# Antibody Fv replacements against a Mobiluncus nucleotidyltransferase

Target, a nucleotidyltransferase from Mobiluncus: MQERLLRPLQEKPRETLKRNLDKVRAFLDCAHVTHPRVFGSVAQGEDRVDSDIDFLVVLPEGIGLMGKNRIREGLEDILGVPVDVVSDTPFTAGALDQARSEAVELGRIA

Starting Fv, numbered sequentially along each chain: VH: EVQLVESGGGLIQPGGSLRLSCAASGLTIGIYAMHWVRQAPGKGLEWVSVLDQDGSSYYADSVKGRFTISRNNSKNTLYLQMNSLRAEDTAIYYCARLKATRLDSWGQGTLVTVSS VL: DIQMTQSPSSVSASVGDRVTITCRASQGISYYLAWYQQKPGKAPQLLIYAASYRHSGVPPRFSGSGSGTDFTLTITSLQPEDFASYYCQQSYQYVPLTFGGGTKVEIK

Backbone model:
Amino acid sequence: MQERLLRPLQEKPRETLKRNLDKVRAFLDCAHVTHPRVFGSVAQGEDRVDSDIDFLVVLPEGIGLMGKNRIREGLEDILGVPVDVVSDTPFTAGALDQARSEAVELGRIA
Amino acid sequence: EVQLVESGGGLIQPGGSLRLSCAASGLTIGIYAMHWVRQAPGKGLEWVSVLDQDGSSYYADSVKGRFTISRNNSKNTLYLQMNSLRAEDTAIYYCARLKATRLDSWGQGTLVTVSS
Amino acid sequence: DIQMTQSPSSVSASVGDRVTITCRASQGISYYLAWYQQKPGKAPQLLIYAASYRHSGVPPRFSGSGSGTDFTLTITSLQPEDFASYYCQQSYQYVPLTFGGGTKVEIK
Repeated sequence: MQERLLRPLQEKPRETLKRNLDKVRAFLDCAHVTHPRVFGSVAQGEDRVDSDIDFLVVLPEGIGLMGKNRIREGLEDILGVPVDVVSDTPFTAGALDQARSEAVELGRIA
Repeated sequence: EVQLVESGGGLIQPGGSLRLSCAASGLTIGIYAMHWVRQAPGKGLEWVSVLDQDGSSYYADSVKGRFTISRNNSKNTLYLQMNSLRAEDTAIYYCARLKATRLDSWGQGTLVTVSS
Repeated sequence: DIQMTQSPSSVSASVGDRVTITCRASQGISYYLAWYQQKPGKAPQLLIYAASYRHSGVPPRFSGSGSGTDFTLTITSLQPEDFASYYCQQSYQYVPLTFGGGTKVEIK
């Protein structure tokens, strides 16, 4: 299935995410991705129609760069909006502090 | 403001070694895939290496075994250790951040000249 | 590896002209294509990503189109600051990322 069209949208990515939340959760469950949150402009309510959606997630062990890219592509296919995927890993020595402090669970996006 | 600043370039003889640094401000390098891209004088852009968030590293075939990408997250600095340098490694070396599918932030580059 | 073939290699144009640059991938890359502008003596700067999305601050005279294997960057009314080199880049495969050979846009 798919069409996949990354075209400029008239709605903010936050609204796009809310409309597709069930599909996003199902995809992430199938990919063994856990604890999905968003951060950045979508989480702060500052997103514009041209904003990315920034996900903070726990990835399957050993997934690598190409595996992470496949998850990002899958989210983009569902959402039609550019997506970034950041791994929530304990080995990043504080680099994730801001993303973690901003992060909002998918079910709590206003 | 995002800023990437490369340093460590210079003139070196073939077979020599250099370490390039890329100091970042306004972004946290430890949460992004960070790339080195080079440009030989008068030529196009050539991908060199990537360091992913999880510490996985990958290299162009032309530099594999000679170059090592690394970072220090507490200094917010990316490195490229270049060993066994050859004349064809002469280029401006840029560091760049991958955000989603694009290199959205680039440094101004540092020149490496490999000549006898 | 995915080869990116960019044409033309150079173009001479006047202010106000419409300039079209093309990029062809050696295999399907969906919409995973970016365009960069590089002014003489400067680093590349992102113009277009995901084939058609303008990066923040990029004027609307720049537009990108295409999907699959064939992509186009169009400048609809060339300005003096647009005389530069332009590169496409695929990000369908990240290892390696590959760039087109570049297009130099020069004053006629």

All structures here are computed, so every effect on binding is a prediction rather than a measurement.

## Heavy-chain p.Asp52Met

As a result of heavy-chain p.Asp52Met, much predicted affinity is lost. In CDR-H2, Asp52 lies against target Leu65 and forms a salt bridge with target Lys68. Methionine cannot pair with that charge, a plausible cause, although the mutant yields no reliable pose to inspect.

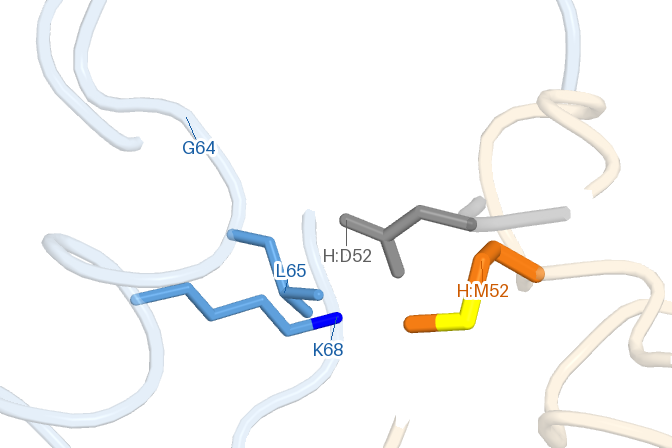
Heavy-chain p.Asp52Met near target Gly64, Leu65 and Lys68, with the old side chain gray, the new one orange and target residues blue. Dashes in these pictures mark polar contacts in a single prediction; the text goes by what most predictions agree on, which may be fewer bonds.

## Heavy-chain p.Ile31Thr with light-chain p.Tyr31Gly and p.Tyr53Trp

With these replacements applied, binding is presumably maintained, and the working design stays. Heavy-chain Thr31 trades isoleucine's packing against target Ala95 and Leu96 for contact with Val86 and a hydrogen bond to Ala95's backbone. Light-chain Gly31 gives up target Leu6 and Glu76. Light-chain Trp53 adds target Pro8 but loses tyrosine's bonds to the target backbone. Gains and losses may cancel.

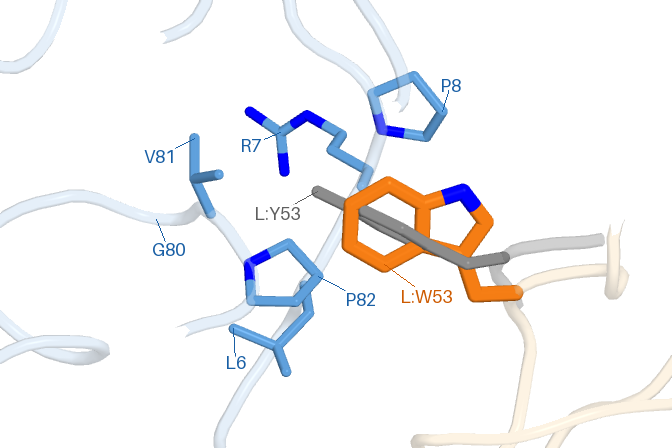
Light-chain p.Tyr53Trp near target Leu6, Arg7, Pro8 and Pro82.

## Heavy-chain p.Gln53Phe

For the binder carrying heavy-chain p.Gln53Phe, predicted association is strongly favored over the working design. Gln53 in CDR-H2 touches target Ser87 and hydrogen-bonds to its backbone. Phenylalanine forfeits the bond but also reaches target Leu59 and Lys68, probably burying more nonpolar surface. The pose shifts too, bringing light-chain Ser30 and Tyr32 to target Arg4. Phe53 is carried forward.

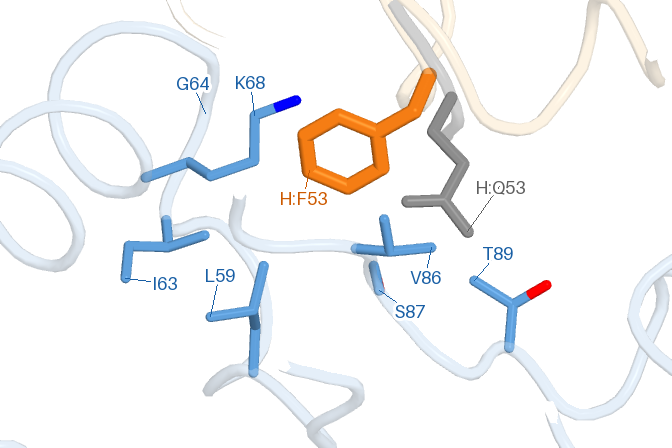
Heavy-chain p.Gln53Phe near target Leu59, Lys68 and Ser87.

## Heavy-chain p.Ser57Thr

Against the target, the heavy-chain p.Ser57Thr mutant is predicted to perform worse than the working design. Neither side chain makes a lasting target contact from this CDR-H2 position, and the scattered light-chain contact changes do not explain the decline. Serine stays.

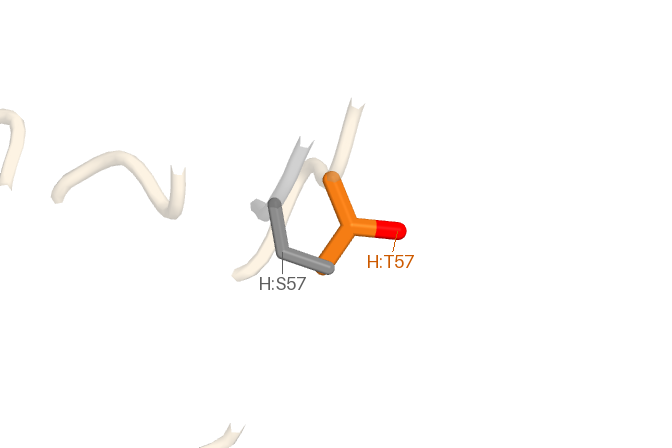
Heavy-chain p.Ser57Thr, with no target residue close enough to be drawn.

## Light-chain p.Tyr94Pro

In the light-chain p.Tyr94Pro mutant, predicted recognition is better. Tyr94 in CDR-L3 touches target Leu65 and Asn69 and hydrogen-bonds to Arg72. Proline instead rests against Leu65 and Met66, while heavy-chain Val50 gains contact with Leu65 and heavy-chain Tyr58 with Met66. A compact, rigid ring may let both chains close around this hydrophobic helical patch. Pro94 joins the working design.

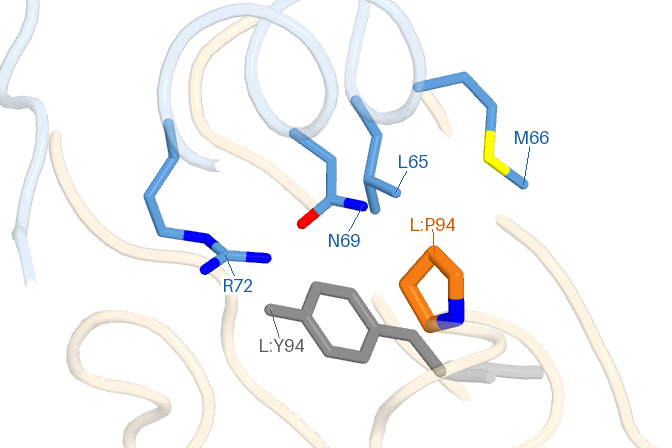
Light-chain p.Tyr94Pro near target Leu65, Met66, Asn69 and Arg72.

## Heavy-chain p.Ser56Tyr

As a result of heavy-chain p.Ser56Tyr, predicted affinity falls sharply. Ser56 only grazes target Leu65, and tyrosine finds no stable partner. Heavy-chain Val50 and Tyr58 lose their respective contacts with target Leu65 and Met66, suggesting that the bulky ring unsettles CDR-H2. Serine is retained.

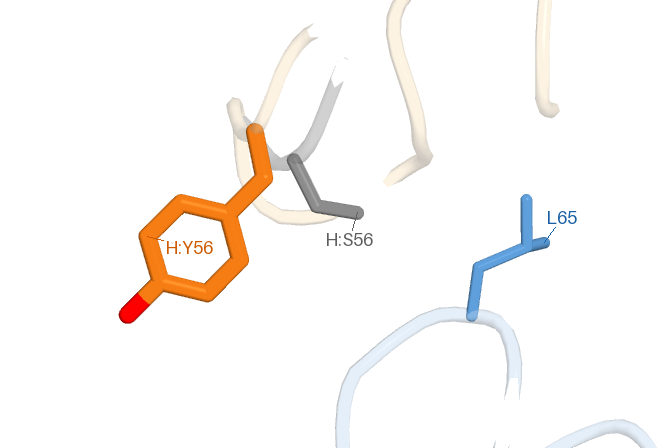
Heavy-chain p.Ser56Tyr near target Leu65.

## Heavy-chain p.Val50Ala

With heavy-chain p.Val50Ala applied, binding is presumably much reduced. Valine reaches target Leu65, whereas the shorter alanine does not. The salt bridges from heavy-chain Asp52 to target Lys68 and from heavy-chain Lys99 to target Asp84 also vanish. Valine, which stays, probably helps seat the target helix.

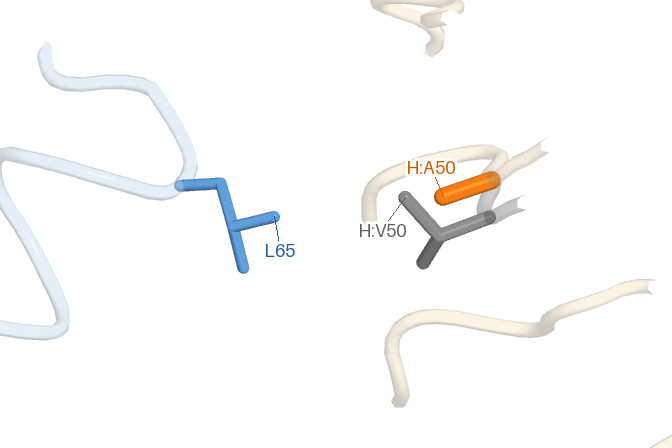
Heavy-chain p.Val50Ala near target Leu65.

## Heavy-chain p.Ile29Val with light-chain p.Tyr53Arg

For the binder carrying this pair, predicted association is favored over the working design. Heavy-chain position 29 has no consistent target contact either way. In CDR-L2, Arg53 gives up tyrosine's contacts with target Leu6 and Leu9, keeps Asp50 and Pro82, and adds a hydrogen bond to Asp50's backbone. Light-chain Tyr32 gains bonds to target Arg4 and Arg72. A positive charge may suit this acidic loop, but neither replacement is tested alone. Both are carried forward.

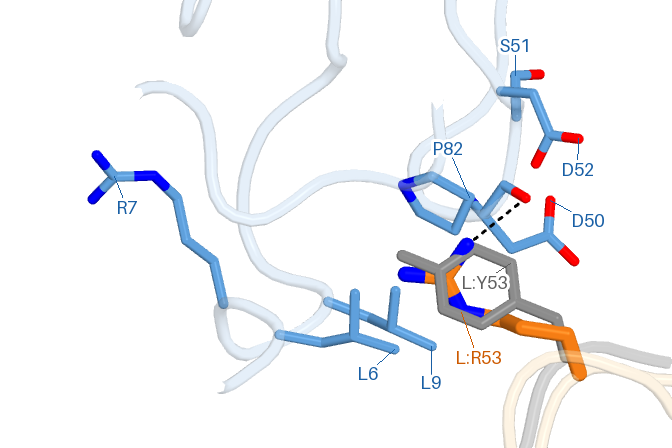
Light-chain p.Tyr53Arg near target Leu6, Leu9, Asp50 and Pro82.

## Heavy-chain p.Asp52Tyr and p.Tyr58Val with light-chain p.Tyr31His

Against the target, this mutant is predicted to perform far worse than the working design, which stays. Beforehand, heavy-chain Asp52 pairs with target Lys68, heavy-chain Tyr58 covers target Leu65 and Met66, and light-chain Tyr31 touches target Arg4 through Leu6 and bonds to Glu76. No dependable pose emerges afterward. Losing the aspartate again is suspect, but blame cannot be assigned.

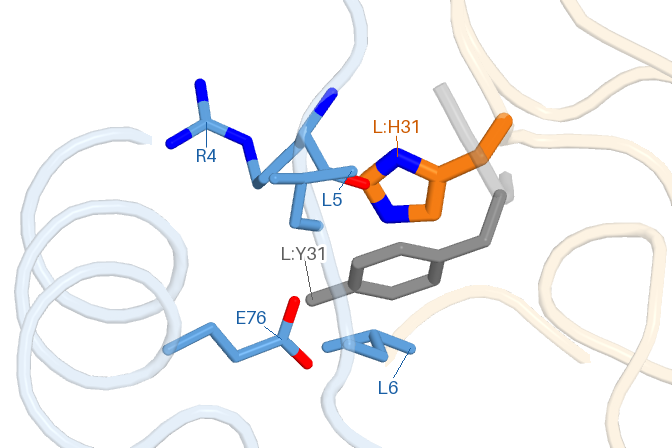
Light-chain p.Tyr31His near target Arg4, Leu5, Leu6 and Glu76.

## Light-chain p.Ser30Thr

In the light-chain p.Ser30Thr mutant, predicted recognition is intact. Threonine in CDR-L1 keeps serine's contact with target Arg4 but not its hydrogen bond to that residue's backbone, so the bond seems dispensable. The working design keeps serine.

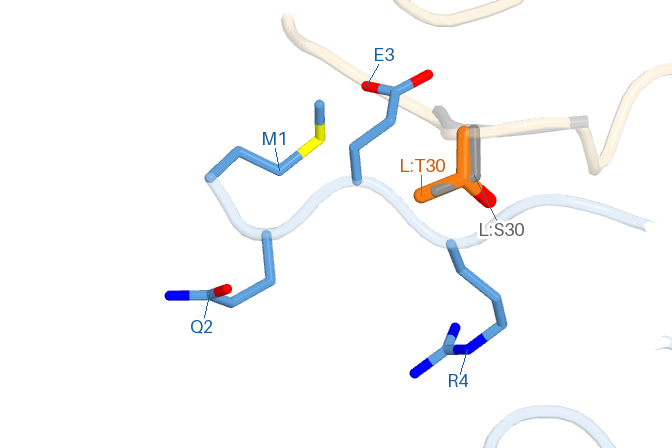
Light-chain p.Ser30Thr near target Met1 through Arg4.

## Heavy-chain p.Ile31Leu with light-chain p.Arg53Tyr and p.Pro94Tyr

As a result of these replacements, much predicted affinity is lost, and none is kept. Heavy-chain Leu31 holds target Thr92 and Leu96 but drops Ala95. Light-chain Tyr53 retains only target Pro82, and light-chain Tyr94 loses target Asn69. Heavy-chain Tyr58 also leaves target Leu65. Restoring the tyrosines may undo earlier gains, though leucine could contribute.

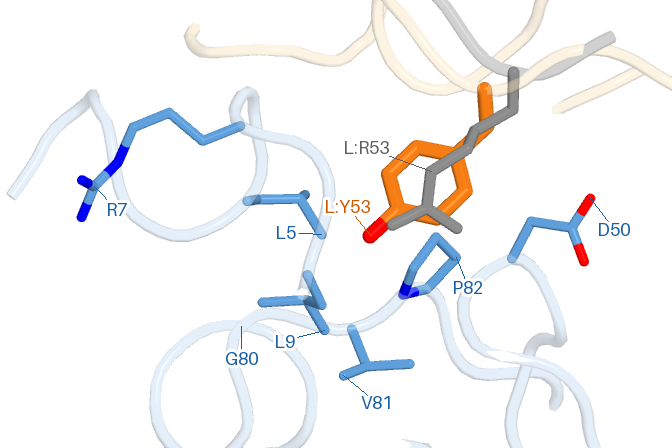
Light-chain p.Arg53Tyr near target Asp50 and Pro82.

## Light-chain p.Gly28Ser and p.Ser30Arg

With both replacements applied, binding is presumably maintained. Gly28 merely brushes target Met1, whereas serine hydrogen-bonds to target Glu3. Arg30 keeps the bond to target Arg4's backbone and adds salt bridges to Glu73 and Asp77. However, light-chain Tyr31 and Tyr32 lose contacts with Arg4, and the new charge pairs may barely repay the cost of shedding water. Neither replacement is kept.

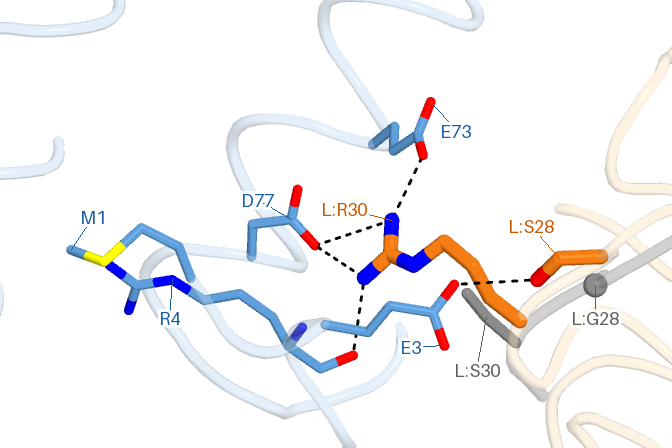
Light-chain p.Gly28Ser and p.Ser30Arg near target Glu3, Arg4, Glu73 and Asp77.

## Heavy-chain p.Phe53Trp

For the binder carrying heavy-chain p.Phe53Trp, predicted association is on par with the working design. Tryptophan preserves phenylalanine's contacts, extends to target Ile63 and Gly64, and hydrogen-bonds to Ser87. The site apparently accommodates a larger ring without rewarding it. Phenylalanine stays.

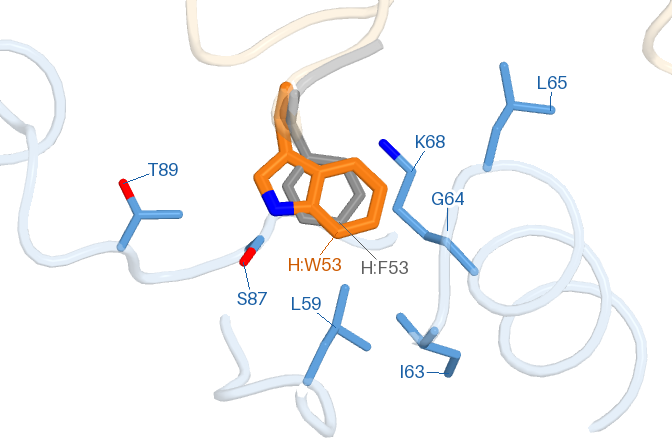
Heavy-chain p.Phe53Trp near target Leu59, Ile63, Gly64, Lys68 and Ser87.

## Heavy-chain p.Tyr32Ser, p.Phe53Asn and p.Thr101Ser

Against the target, this mutant is predicted to perform better than the working design. Position 32 makes no lasting target contact either way, and Ser101 in CDR-H3 loosens threonine's contact with target Arg72. Asn53 leaves target Leu59, lies against Val86 and Ser87, and hydrogen-bonds to Lys68 and Ser87's backbone.

The pose shifts, letting heavy-chain Tyr58 and framework Asn73 bond to the backbone at target Leu65 and Thr92, respectively. This polar network may outweigh the lost aromatic packing, though no single replacement can be credited. All three are carried forward.

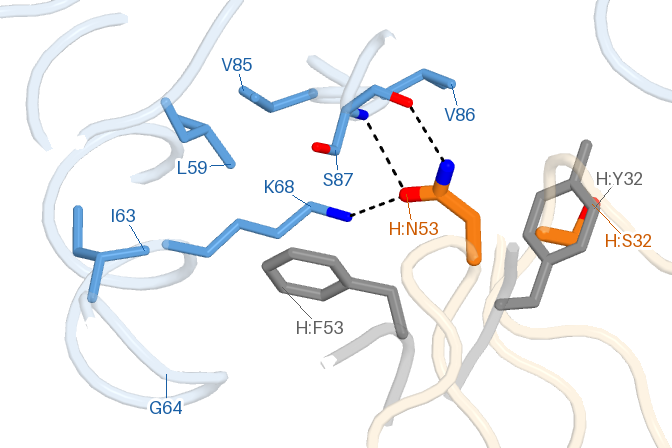
Heavy-chain p.Tyr32Ser and p.Phe53Asn, with target Leu59, Lys68, Val86 and Ser87.

## Heavy-chain p.Asn53Gln and p.Asp54Glu with light-chain p.Pro94Tyr

In this mutant, predicted recognition is much poorer, and the working design stands. Heavy-chain Gln53 reproduces asparagine's contacts, and light-chain Tyr94 adds hydrogen bonds to target Asn69 and Arg72. Heavy-chain position 54, previously just skimming target Ser87 and Thr89, now forms a salt bridge with Lys68, while heavy-chain Asp52 loses both Lys68 and Leu65. Glutamate may displace a better-placed partner, but the other replacements could share responsibility.

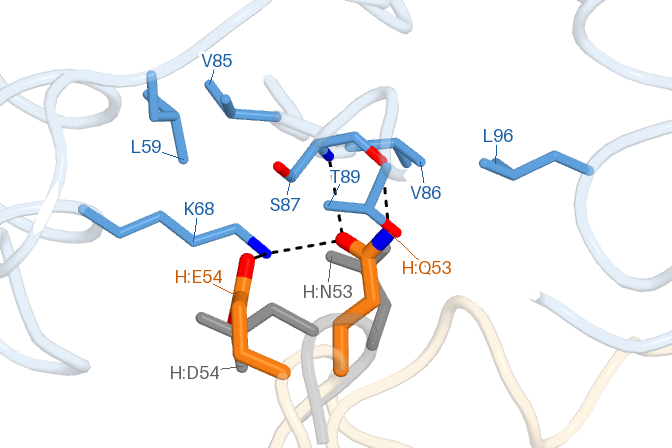
Heavy-chain p.Asn53Gln and p.Asp54Glu near target Lys68, Val86, Ser87 and Thr89.

## Heavy-chain p.Ser101Thr

As a result of heavy-chain p.Ser101Thr, predicted affinity is neither gained nor lost. Threonine restores the packing against target Arg72 that serine scarcely makes. Its methyl group seems to matter little, so the earlier gain probably owes more to heavy-chain Ser32, Asn53 or both. Serine stays.

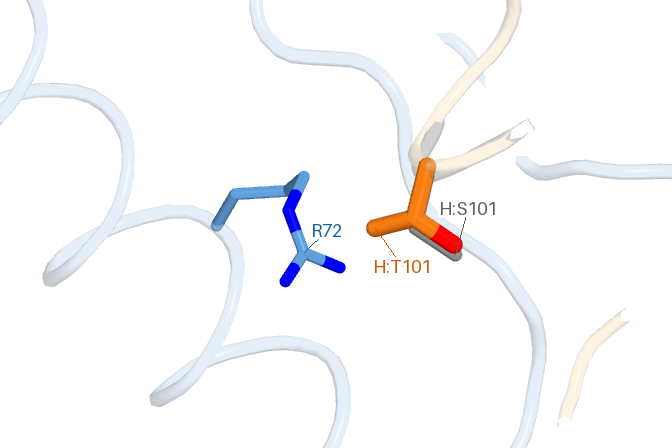
Heavy-chain p.Ser101Thr near target Arg72.

## What this target wants from a binder

The best design carries heavy-chain p.Ile29Val, p.Tyr32Ser, p.Gln53Asn and p.Thr101Ser with light-chain p.Tyr53Arg and p.Tyr94Pro. It has a confidently modeled interface and is predicted to bind far better than the starting Fv.

Final sequence: VH: EVQLVESGGGLIQPGGSLRLSCAASGLTVGISAMHWVRQAPGKGLEWVSVLDNDGSSYYADSVKGRFTISRNNSKNTLYLQMNSLRAEDTAIYYCARLKASRLDSWGQGTLVTVSS VL: DIQMTQSPSSVSASVGDRVTITCRASQGISYYLAWYQQKPGKAPQLLIYAASRRHSGVPPRFSGSGSGTDFTLTITSLQPEDFASYYCQQSYQPVPLTFGGGTKVEIK

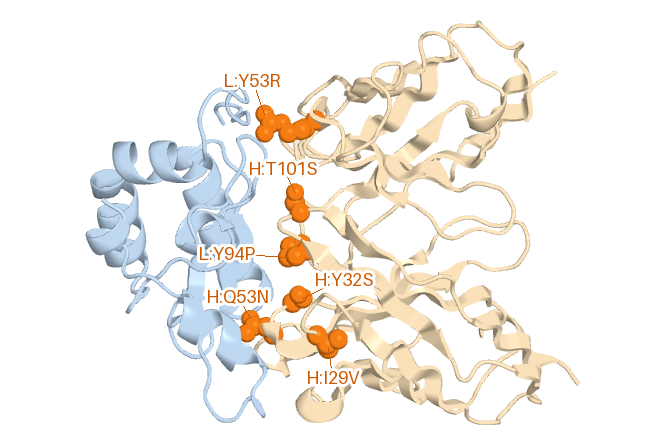
The final complex, with the target pale blue, the binder pale orange and side chains that differ from the start as orange spheres.

The predictions favor close nonpolar packing around target Leu65 and Met66, supplied by heavy-chain Val50 and Tyr58 and light-chain Pro94. Beside this patch, they favor heavy-chain Asp52 as the acidic partner of target Lys68. Heavy-chain position 53 can take an aromatic ring reaching target Leu59 or, with the accompanying replacements, an asparagine bonding to Lys68 and Ser87's backbone.

Positive side chains face the target's acidic residues: heavy-chain Lys99 pairs with target Asp54 and Asp84, and heavy-chain Arg102 with target Asp52, although neither is varied here. Light-chain Arg53, favored as part of a pair, ends up against target Leu6 and Leu9 and bonded to Arg7's backbone, so its length and hydrogen bonding may matter more than its charge.

The predictions argue against removing heavy-chain Asp52, shrinking heavy-chain Val50 or enlarging heavy-chain Ser56 or Ser57, and they disfavor both combinations that restore light-chain Tyr94. Extra contacts from CDR-L1 or a larger ring at heavy-chain position 53 bring no clear predicted gain, so preserving the fit around target Leu65 and Lys68 comes first.